The starting design is a helical minibinder of 85 residues, set against a DUF1492 domain-containing protein.

Target sequence: MRPKDYLSQVRHIDNEIDSKIKLLEDLRARAMSIGSLEVKDKVQSSGGLDFSDWMDRYVDLQKEVTDKVDELIDLKQRIISQIDRMENPLYRLILVSRYLRDMRLGEIAARYNYNYGYIKNAHGNALLEFKEKNPEVFHD

Starting design: SVRERLARHLRDFASFSPDELPGQAERNARRLQIMFDPNKPRIPDAGLRAAVERFFEEIAAFLESPEDPERLIERAREVADLAAR

Structure prediction before any mutation:
Amino acid sequence: MRPKDYLSQVRHIDNEIDSKIKLLEDLRARAMSIGSLEVKDKVQSSGGLDFSDWMDRYVDLQKEVTDKVDELIDLKQRIISQIDRMENPLYRLILVSRYLRDMRLGEIAARYNYNYGYIKNAHGNALLEFKEKNPEVFHD
Amino acid sequence: SVRERLARHLRDFASFSPDELPGQAERNARRLQIMFDPNKPRIPDAGLRAAVERFFEEIAAFLESPEDPERLIERAREVADLAAR
Repeated sequence: MRPKDYLSQVRHIDNEIDSKIKLLEDLRARAMSIGSLEVKDKVQSSGGLDFSDWMDRYVDLQKEVTDKVDELIDLKQRIISQIDRMENPLYRLILVSRYLRDMRLGEIAARYNYNYGYIKNAHGNALLEFKEKNPEVFHD
Repeated sequence: SVRERLARHLRDFASFSPDELPGQAERNARRLQIMFDPNKPRIPDAGLRAAVERFFEEIAAFLESPEDPERLIERAREVADLAAR
């Protein structure tokens, strides 16, 4: 696994959580619609889900979101510790900004008054030091 | 434990810089509410539950009128410290 792929997991998990939350919100709205129906007719059509089935799916999805947010926090804390092993303070700043704060390299350069080409090159070197300082993650 | 998890997640919220928070607050508020809904018996300590409820009220106010993000960050840190005791 390349250092860039490892560090990019933060953004990927963030996006996965957001997708699951959208599903959870849709499922909640459907469950509320089912729960508000008058039950004079006790037979649902064969294609419908009852309220109990929708609540079970909601609870399962809520747990998935919770577990994924826990995973994200654990990964971020691990990455912070791994970045702290690095000796170059500019490299640490770049990796925190890029992968924990989701800043693009152009934004990093502008915010900290660096030339973009310099930051682009420093980012590549930062990934190399990250790999060097964290050999247990990168088995080559 | 619930207290340990809550402290960790609130500290993560508090790790945003004031400049980042307006773009991050809604996303992270949704996540916190899903995990730590104060209207469910997930937080057994009544004092801590009340602090979390107040924090969610402060987030809601911030989302309507994003002012003083540093205050919201400090509030998250205060509740995280309470959870960790």

Every binding effect described here should be read as a prediction, since both the structures and the outcomes are computed rather than measured.

The binder lays its first two helices across a helical face of the target. From helix 1, R5, R8, H9 and D12 meet the target's V69, D70, I73, D74 and K76. From helix 2, R27, R30 and R31 pair with the target's acidic D14, D18 and E25, while the binder's I34 and M35 rest on a patch formed by I21, V65, T66 and V69. The binder's D19 and E20 reach the target's R111 and R101, respectively.

Each step mutates the parent sequence, meaning the best binder so far, and is compared with it.

## Step 1: positions 27 and 31

With R to L at position 27 and R to V at position 31, the modelled interface deteriorates sharply. Both helix 2 arginines form salt bridges with the target's D14 and D18 in the parent sequence, and the variant has no reliable pose. Hydrocarbon side chains probably leave these carboxylates without partners. The starting design remains the parent sequence.

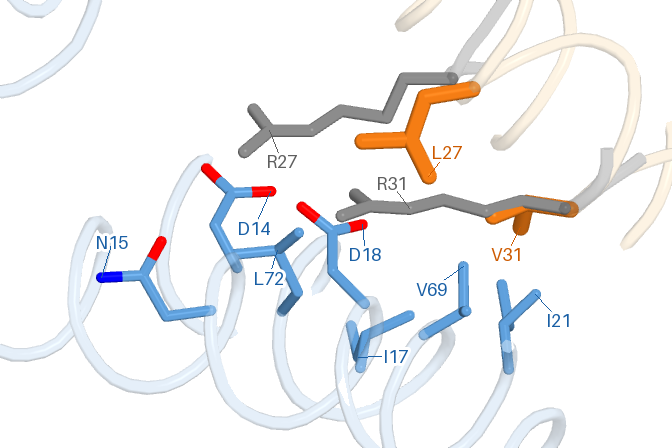
R27L and R31V laid onto the earlier pose near target D14, D18 and V69, with old side chains gray, new ones orange and target residues blue. Dashes in these pictures mark polar contacts in a single prediction; the text follows the consensus of the predictions, so the two can differ.

## Step 2: positions 8 and 9

Helix 1 takes R to E at position 8 and H to L at position 9, and the modelled interface deteriorates badly. E8 loses the salt bridge to target D74 and only grazes Q77. L9 still touches target V69 and I73 but cannot hydrogen-bond to D70. Charge repulsion and the lost bond may both contribute, and neither mutation is kept.

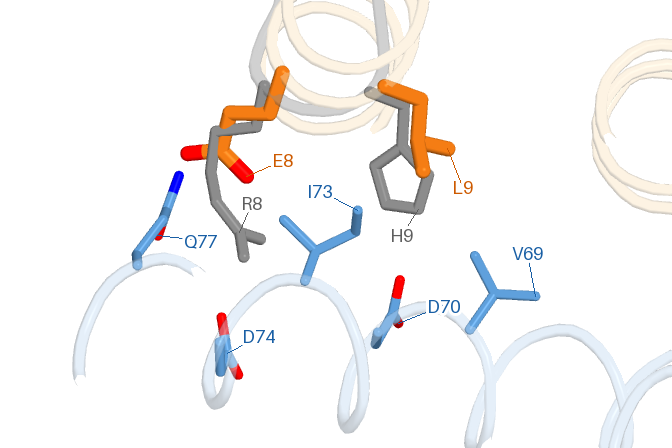
R8E and H9L beside target V69, D70, I73, D74 and Q77.

## Step 3: positions 34 and 74

After I to V at position 34 and E to A at position 74, the modelled interface improves. V34 retains isoleucine's contacts with target I21, V65 and Q62 and adds L24, while the binder's R31 gains I21. The smaller side chain may let helix 2 settle more snugly. Binder position 74, in helix 4, makes no lasting target contact, though an indirect effect is possible. Both mutations enter the parent sequence.

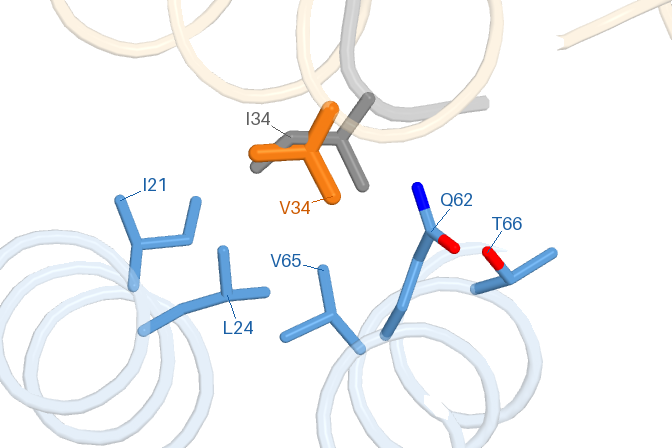
I34V among target I21, L24, Q62, V65 and T66.

## Step 4: positions 5 and 12

Pairing R to Y at position 5 with D to R at position 12 makes the modelled interface deteriorate severely. In the parent sequence, R5 lies against target T66, and D12 touches I73 and forms a salt bridge with K76. No dependable pose remains. Arginine could be repelled by that lysine, or tyrosine could fit poorly. The pair is discarded.

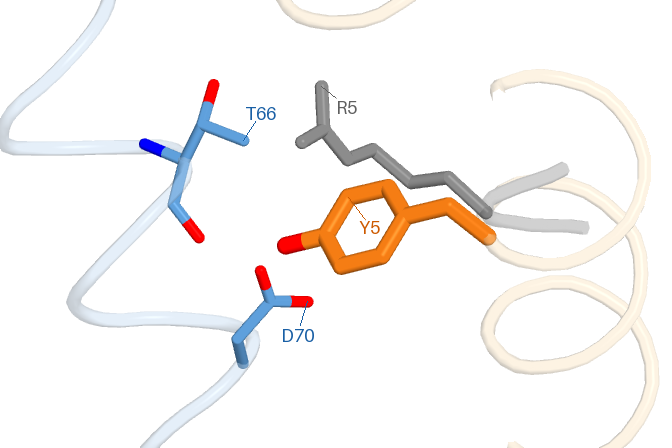
R5Y laid onto the earlier pose, near target T66 and D70.

## Step 5: positions 8 and 20

The mutations are R to Y at position 8 and E to I at position 20, and the modelled interface deteriorates. Y8 keeps contact with target I73, but offers a hydrogen bond to D74 in place of arginine's salt bridges to D70 and D74. I20 loses target R101, and the binder's D12 loses its bridge to K76. Weaker charge pairing is a likely cause, and the parent sequence stands.

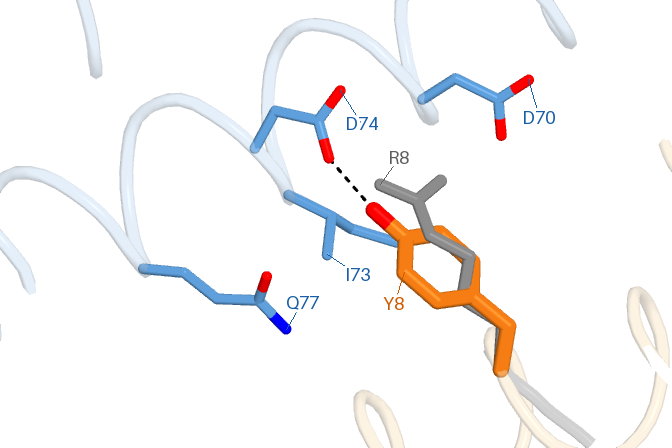
R8Y beside target D70, I73, D74 and Q77.

## Step 6: positions 8 and 37

With R to M at position 8 and D to G at position 37, the modelled interface deteriorates. Methionine preserves packing against target I73 but not the salt bridges, suggesting that a long nonpolar chain does only part of arginine's job. The binder's D37 merely brushes target R28, though glycine could also loosen helix 2. Neither is retained.

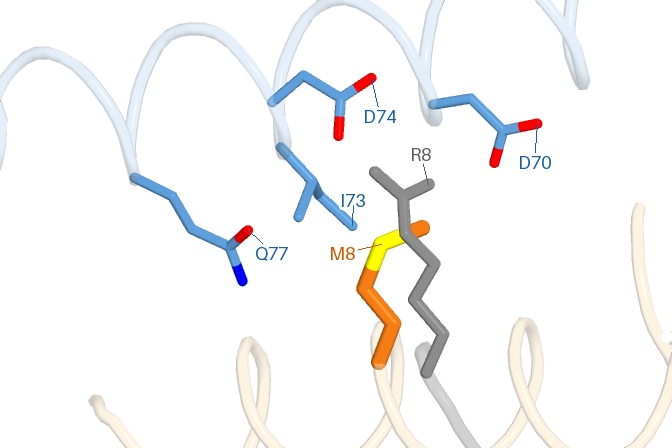
R8M near target D70, I73, D74 and Q77.

## Step 7: positions 8 and 30

Combining R to H at position 8 with R to M at position 30, the modelled interface deteriorates greatly. The binder adopts a different pose: H8 has no lasting contact, and M30 lies on target I73, whereas R30 pairs with E25. Losing charged anchors on both helices may free the binder to move. The variant is dropped.

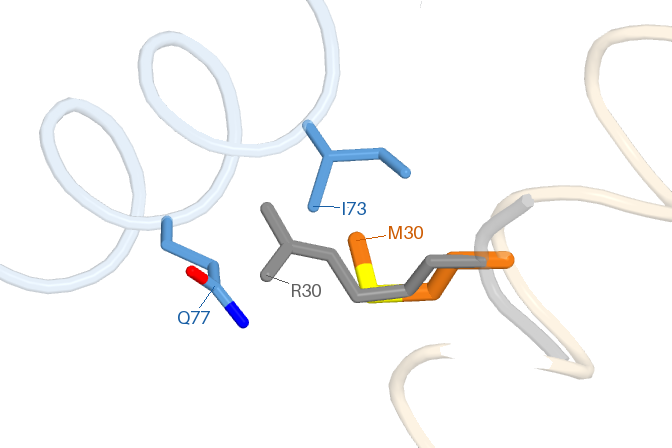
R30M near target I73 and Q77, with the old binder laid onto the new pose.

## Step 8: positions 31 and 37

R to H at position 31 comes with D to T at position 37, and the modelled interface deteriorates steeply. H31 hydrogen-bonds to target D14 and touches V69, but gives up the salt bridges and the packing on I17 and I21. T37 has no steady partner, and the binder's R8 loses target D70 and I73. Histidine seems too short and too weakly charged to replace R31. The parent sequence stays.

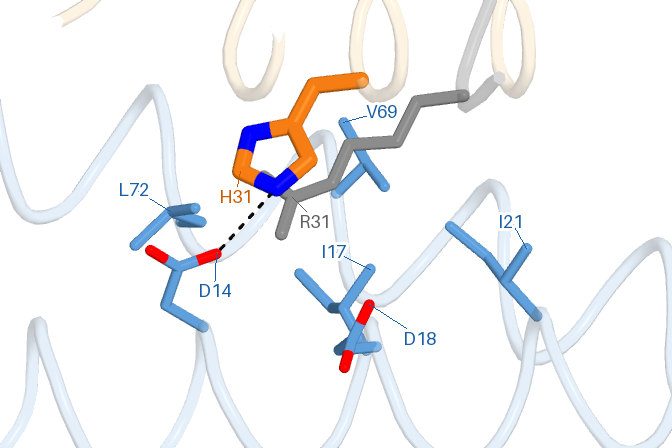
R31H among target D14, I17, D18, I21 and V69.

## Step 9: positions 5 and 34

On changing R to L at position 5 and V to L at position 34, the modelled interface deteriorates drastically. The parent's R5 rests on target T66 and its V34 on I21, L24 and V65, but the variant cannot be placed with confidence. Leucine branches farther from the backbone than valine or isoleucine and may fit that patch poorly, although losing R5 could suffice. Both are set aside.

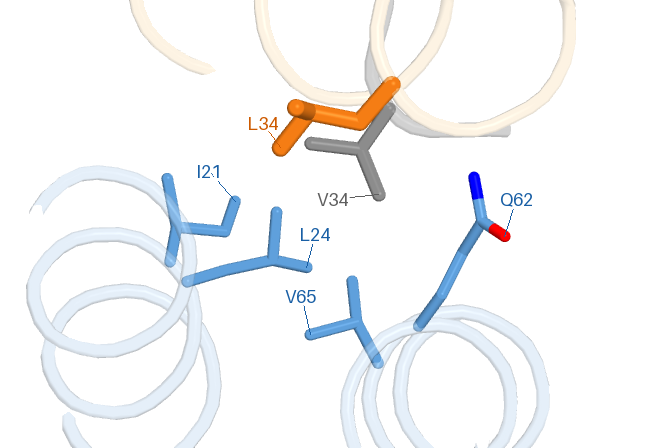
V34L laid onto the earlier pose, against target I21, L24, Q62 and V65.

## Step 10: positions 20 and 30

Helix 2 receives E to K at position 20 and R to F at position 30. The modelled interface deteriorates sharply, with no credible pose. The original residues form salt bridges with target R101 and E25, respectively. Lysine would bring like charges together, and phenylalanine may be too bulky for its site. Neither goes forward.

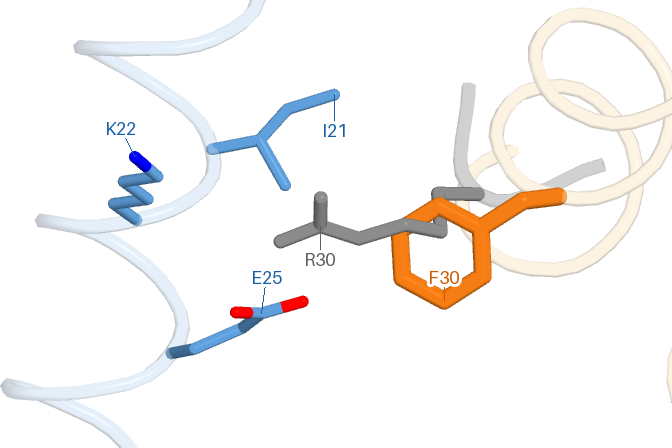
R30F laid onto the earlier pose, near target I21, K22 and E25.

## Step 11: positions 8 and 35

With R to W at position 8 and M to L at position 35, the modelled interface deteriorates severely. Without a trustworthy pose, new contacts cannot be read. Tryptophan cannot reproduce R8's charge pairing with target D70 and D74, a plausible cause, while leucine may also disturb M35's packing on target T66 and V69. The parent sequence is retained.

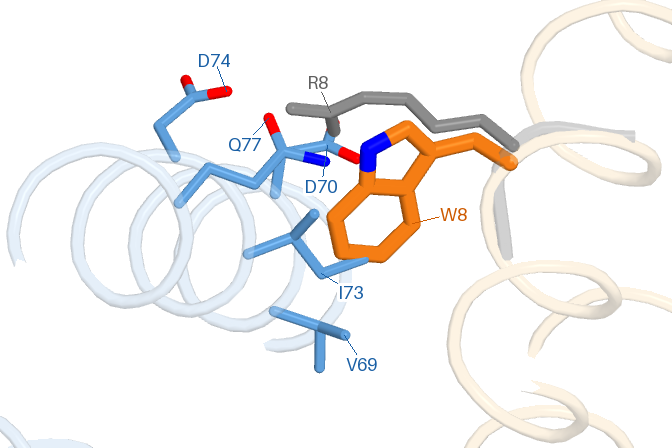
R8W laid onto the earlier pose, beside target D70, I73 and D74.

## Step 12: positions 8 and 27

Following R to D at position 8 and R to Q at position 27, the modelled interface deteriorates heavily. Neither new residue holds a target contact, and the pose shifts. The binder's R5 picks up target D74, but this apparently cannot make up for the bridges lost at D14, D18 and D70. The mutations are discarded.

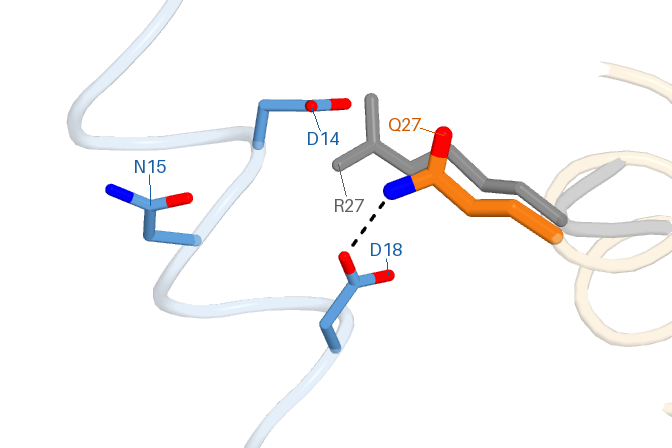
R27Q near target D14, N15 and D18.

## Step 13: positions 12 and 30

D to F at position 12 and R to S at position 30 leave the modelled interface essentially unchanged. F12 packs against target I73 and K76, replacing a salt bridge with nonpolar contact. S30 loses target E25 and just skims I21. Either both bridges are dispensable or a gain offsets a loss. The parent sequence is not replaced.

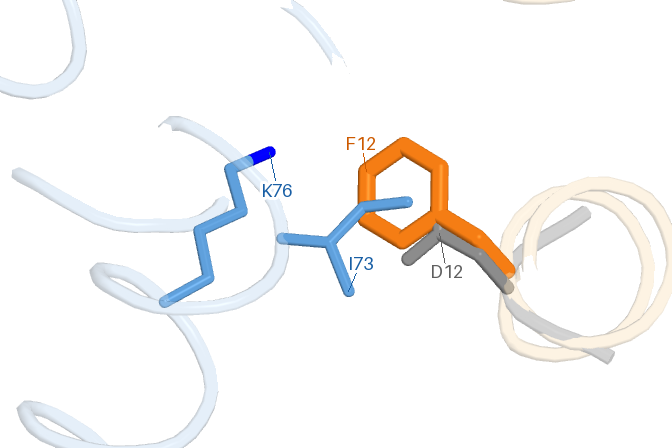
D12F against target I73 and K76.

## Step 14: positions 12 and 28

With D to H at position 12 and N to Q at position 28, the modelled interface improves. H12 stays on target I73 without the bridge to K76, and binder position 28 has no steady target contact before or after. The contacts do not explain the gain. A largely neutral ring may suit I73, or glutamine may stabilize helix 2. Both join the parent sequence.

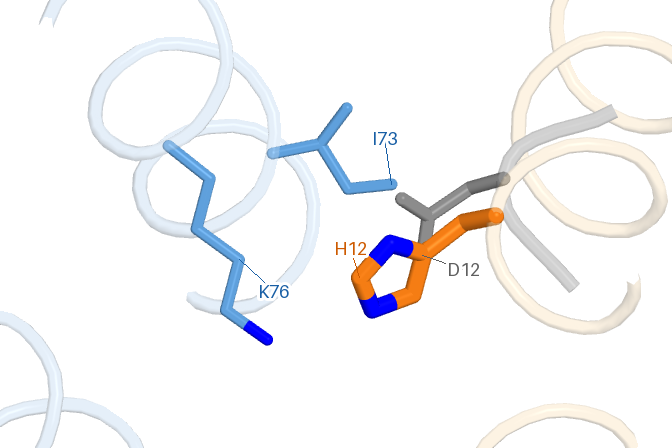
D12H beside target I73 and K76.

## Step 15: positions 35 and 38

Helix 2 takes M to I at position 35 and P to A at position 38, and the modelled interface improves. I35 keeps target T66 but releases V69, and A38 touches Q62 where proline had no steady contact. The binder's R5 gains hydrogen bonds to target T66 and a salt bridge to D67, while its H9 loses I73 and its V34 loses the backbone hydrogen bond to Q62. Either mutation may help reseat the binder, and both are carried forward.

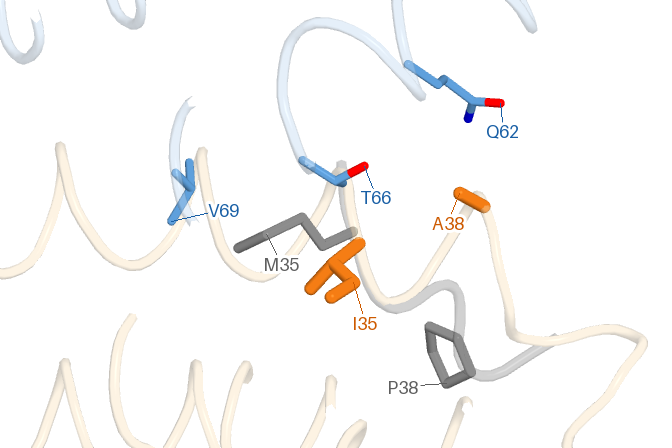
M35I and P38A near target Q62, T66 and V69.

## Step 16: positions 20 and 37

After E to D at position 20 and D to H at position 37, the modelled interface holds about steady. D20 forms a salt bridge with target R101, against which E20 packs, and H37 grazes target Q62 just as aspartate does. Either acid appears to serve at position 20. The parent sequence remains.

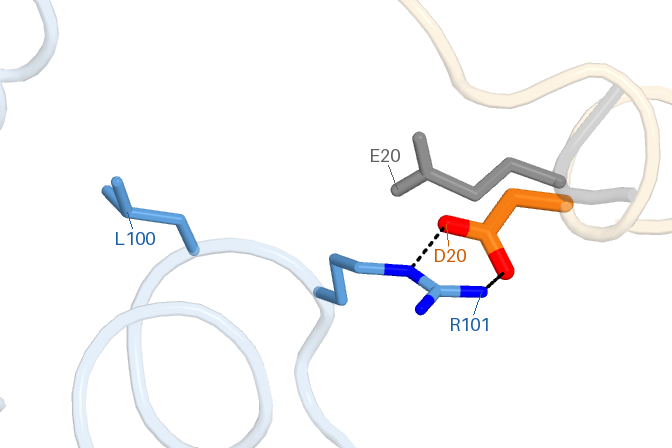
E20D beside target L100 and R101.

## Step 17: positions 8 and 31

R to F at position 8 together with R to F at position 31 makes the modelled interface deteriorate drastically, leaving no convincing pose. Each arginine combines packing with salt bridges, R8 to target D70 and D74, and R31 to D14 and D18. Aromatic rings could presumably supply only the packing. Neither is adopted.

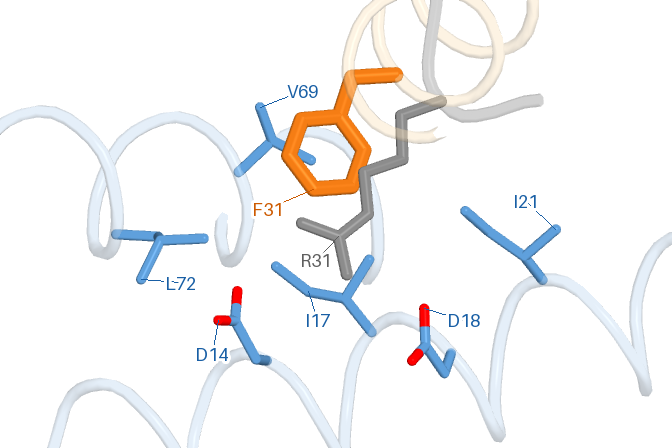
R31F laid onto the earlier pose, among target D14, I17, D18, I21 and V69.

## Step 18: positions 38 and 43

With A to H at position 38 and I to L at position 43, the modelled interface is much the same. H38 touches target K63 as well as Q62, but the binder's R5 loses its hydrogen bonds to T66, so the changes may cancel. Position 43, in a binder loop, stays clear of the target. The parent sequence is kept.

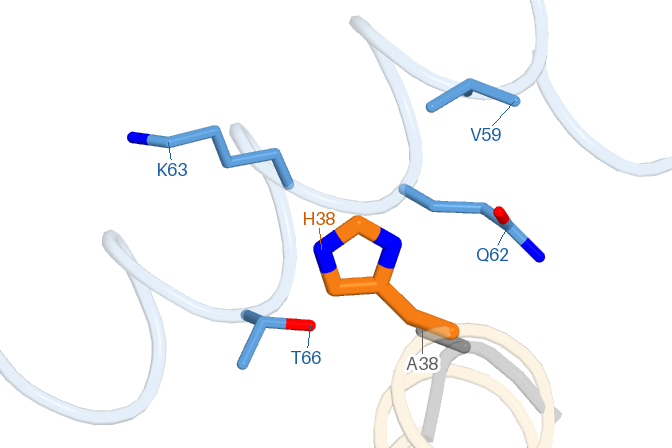
A38H near target V59, Q62, K63 and T66.

## What the target wants

The best design is the one from step 15, carrying H12, Q28, V34, I35, A38 and A74. Its modelled interface improves greatly on the start and is confidently predicted.

Final design: SVRERLARHLRHFASFSPDELPGQAERQARRLQVIFDANKPRIPDAGLRAAVERFFEEIAAFLESPEDPERLIARAREVADLAAR

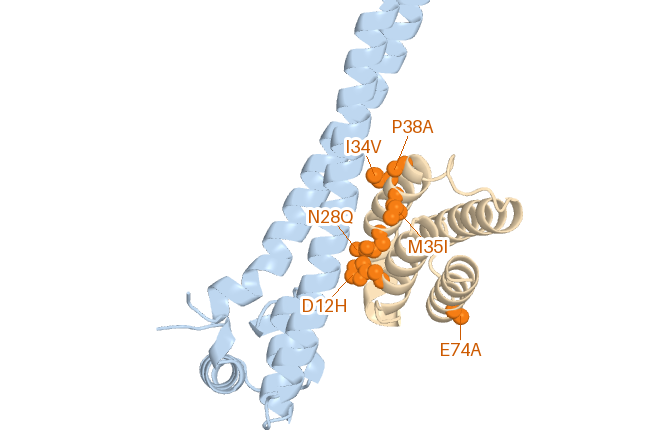
The final complex, with the target pale blue, the binder pale orange and side chains that differ from the start as orange spheres.

The predictions favor arginine at binder positions 8, 27 and 31, facing the target's D70 and D74 on one helix and D14 and D18 on another. Arginine probably suits this surface because its tip pairs with carboxylates while its stem can lie on neighbors such as I21 and I73. They also favor keeping R5 and H9 near target D70, and an acid at position 20 opposite R101.

For packing, the favored binder residues are a compact valine at position 34, on target I21, L24 and V65, isoleucine at 35 on T66, alanine at 38 by Q62, and histidine at 12 on I73. Positions 12, 30, 37 and 38 appear to allow some variation.

Because the mutations come in pairs, these preferences are inferences. The predictions weigh most consistently against swapping the anchoring arginines for nonpolar, aromatic or shorter polar residues, and against placing a binder charge opposite a like charge on the target.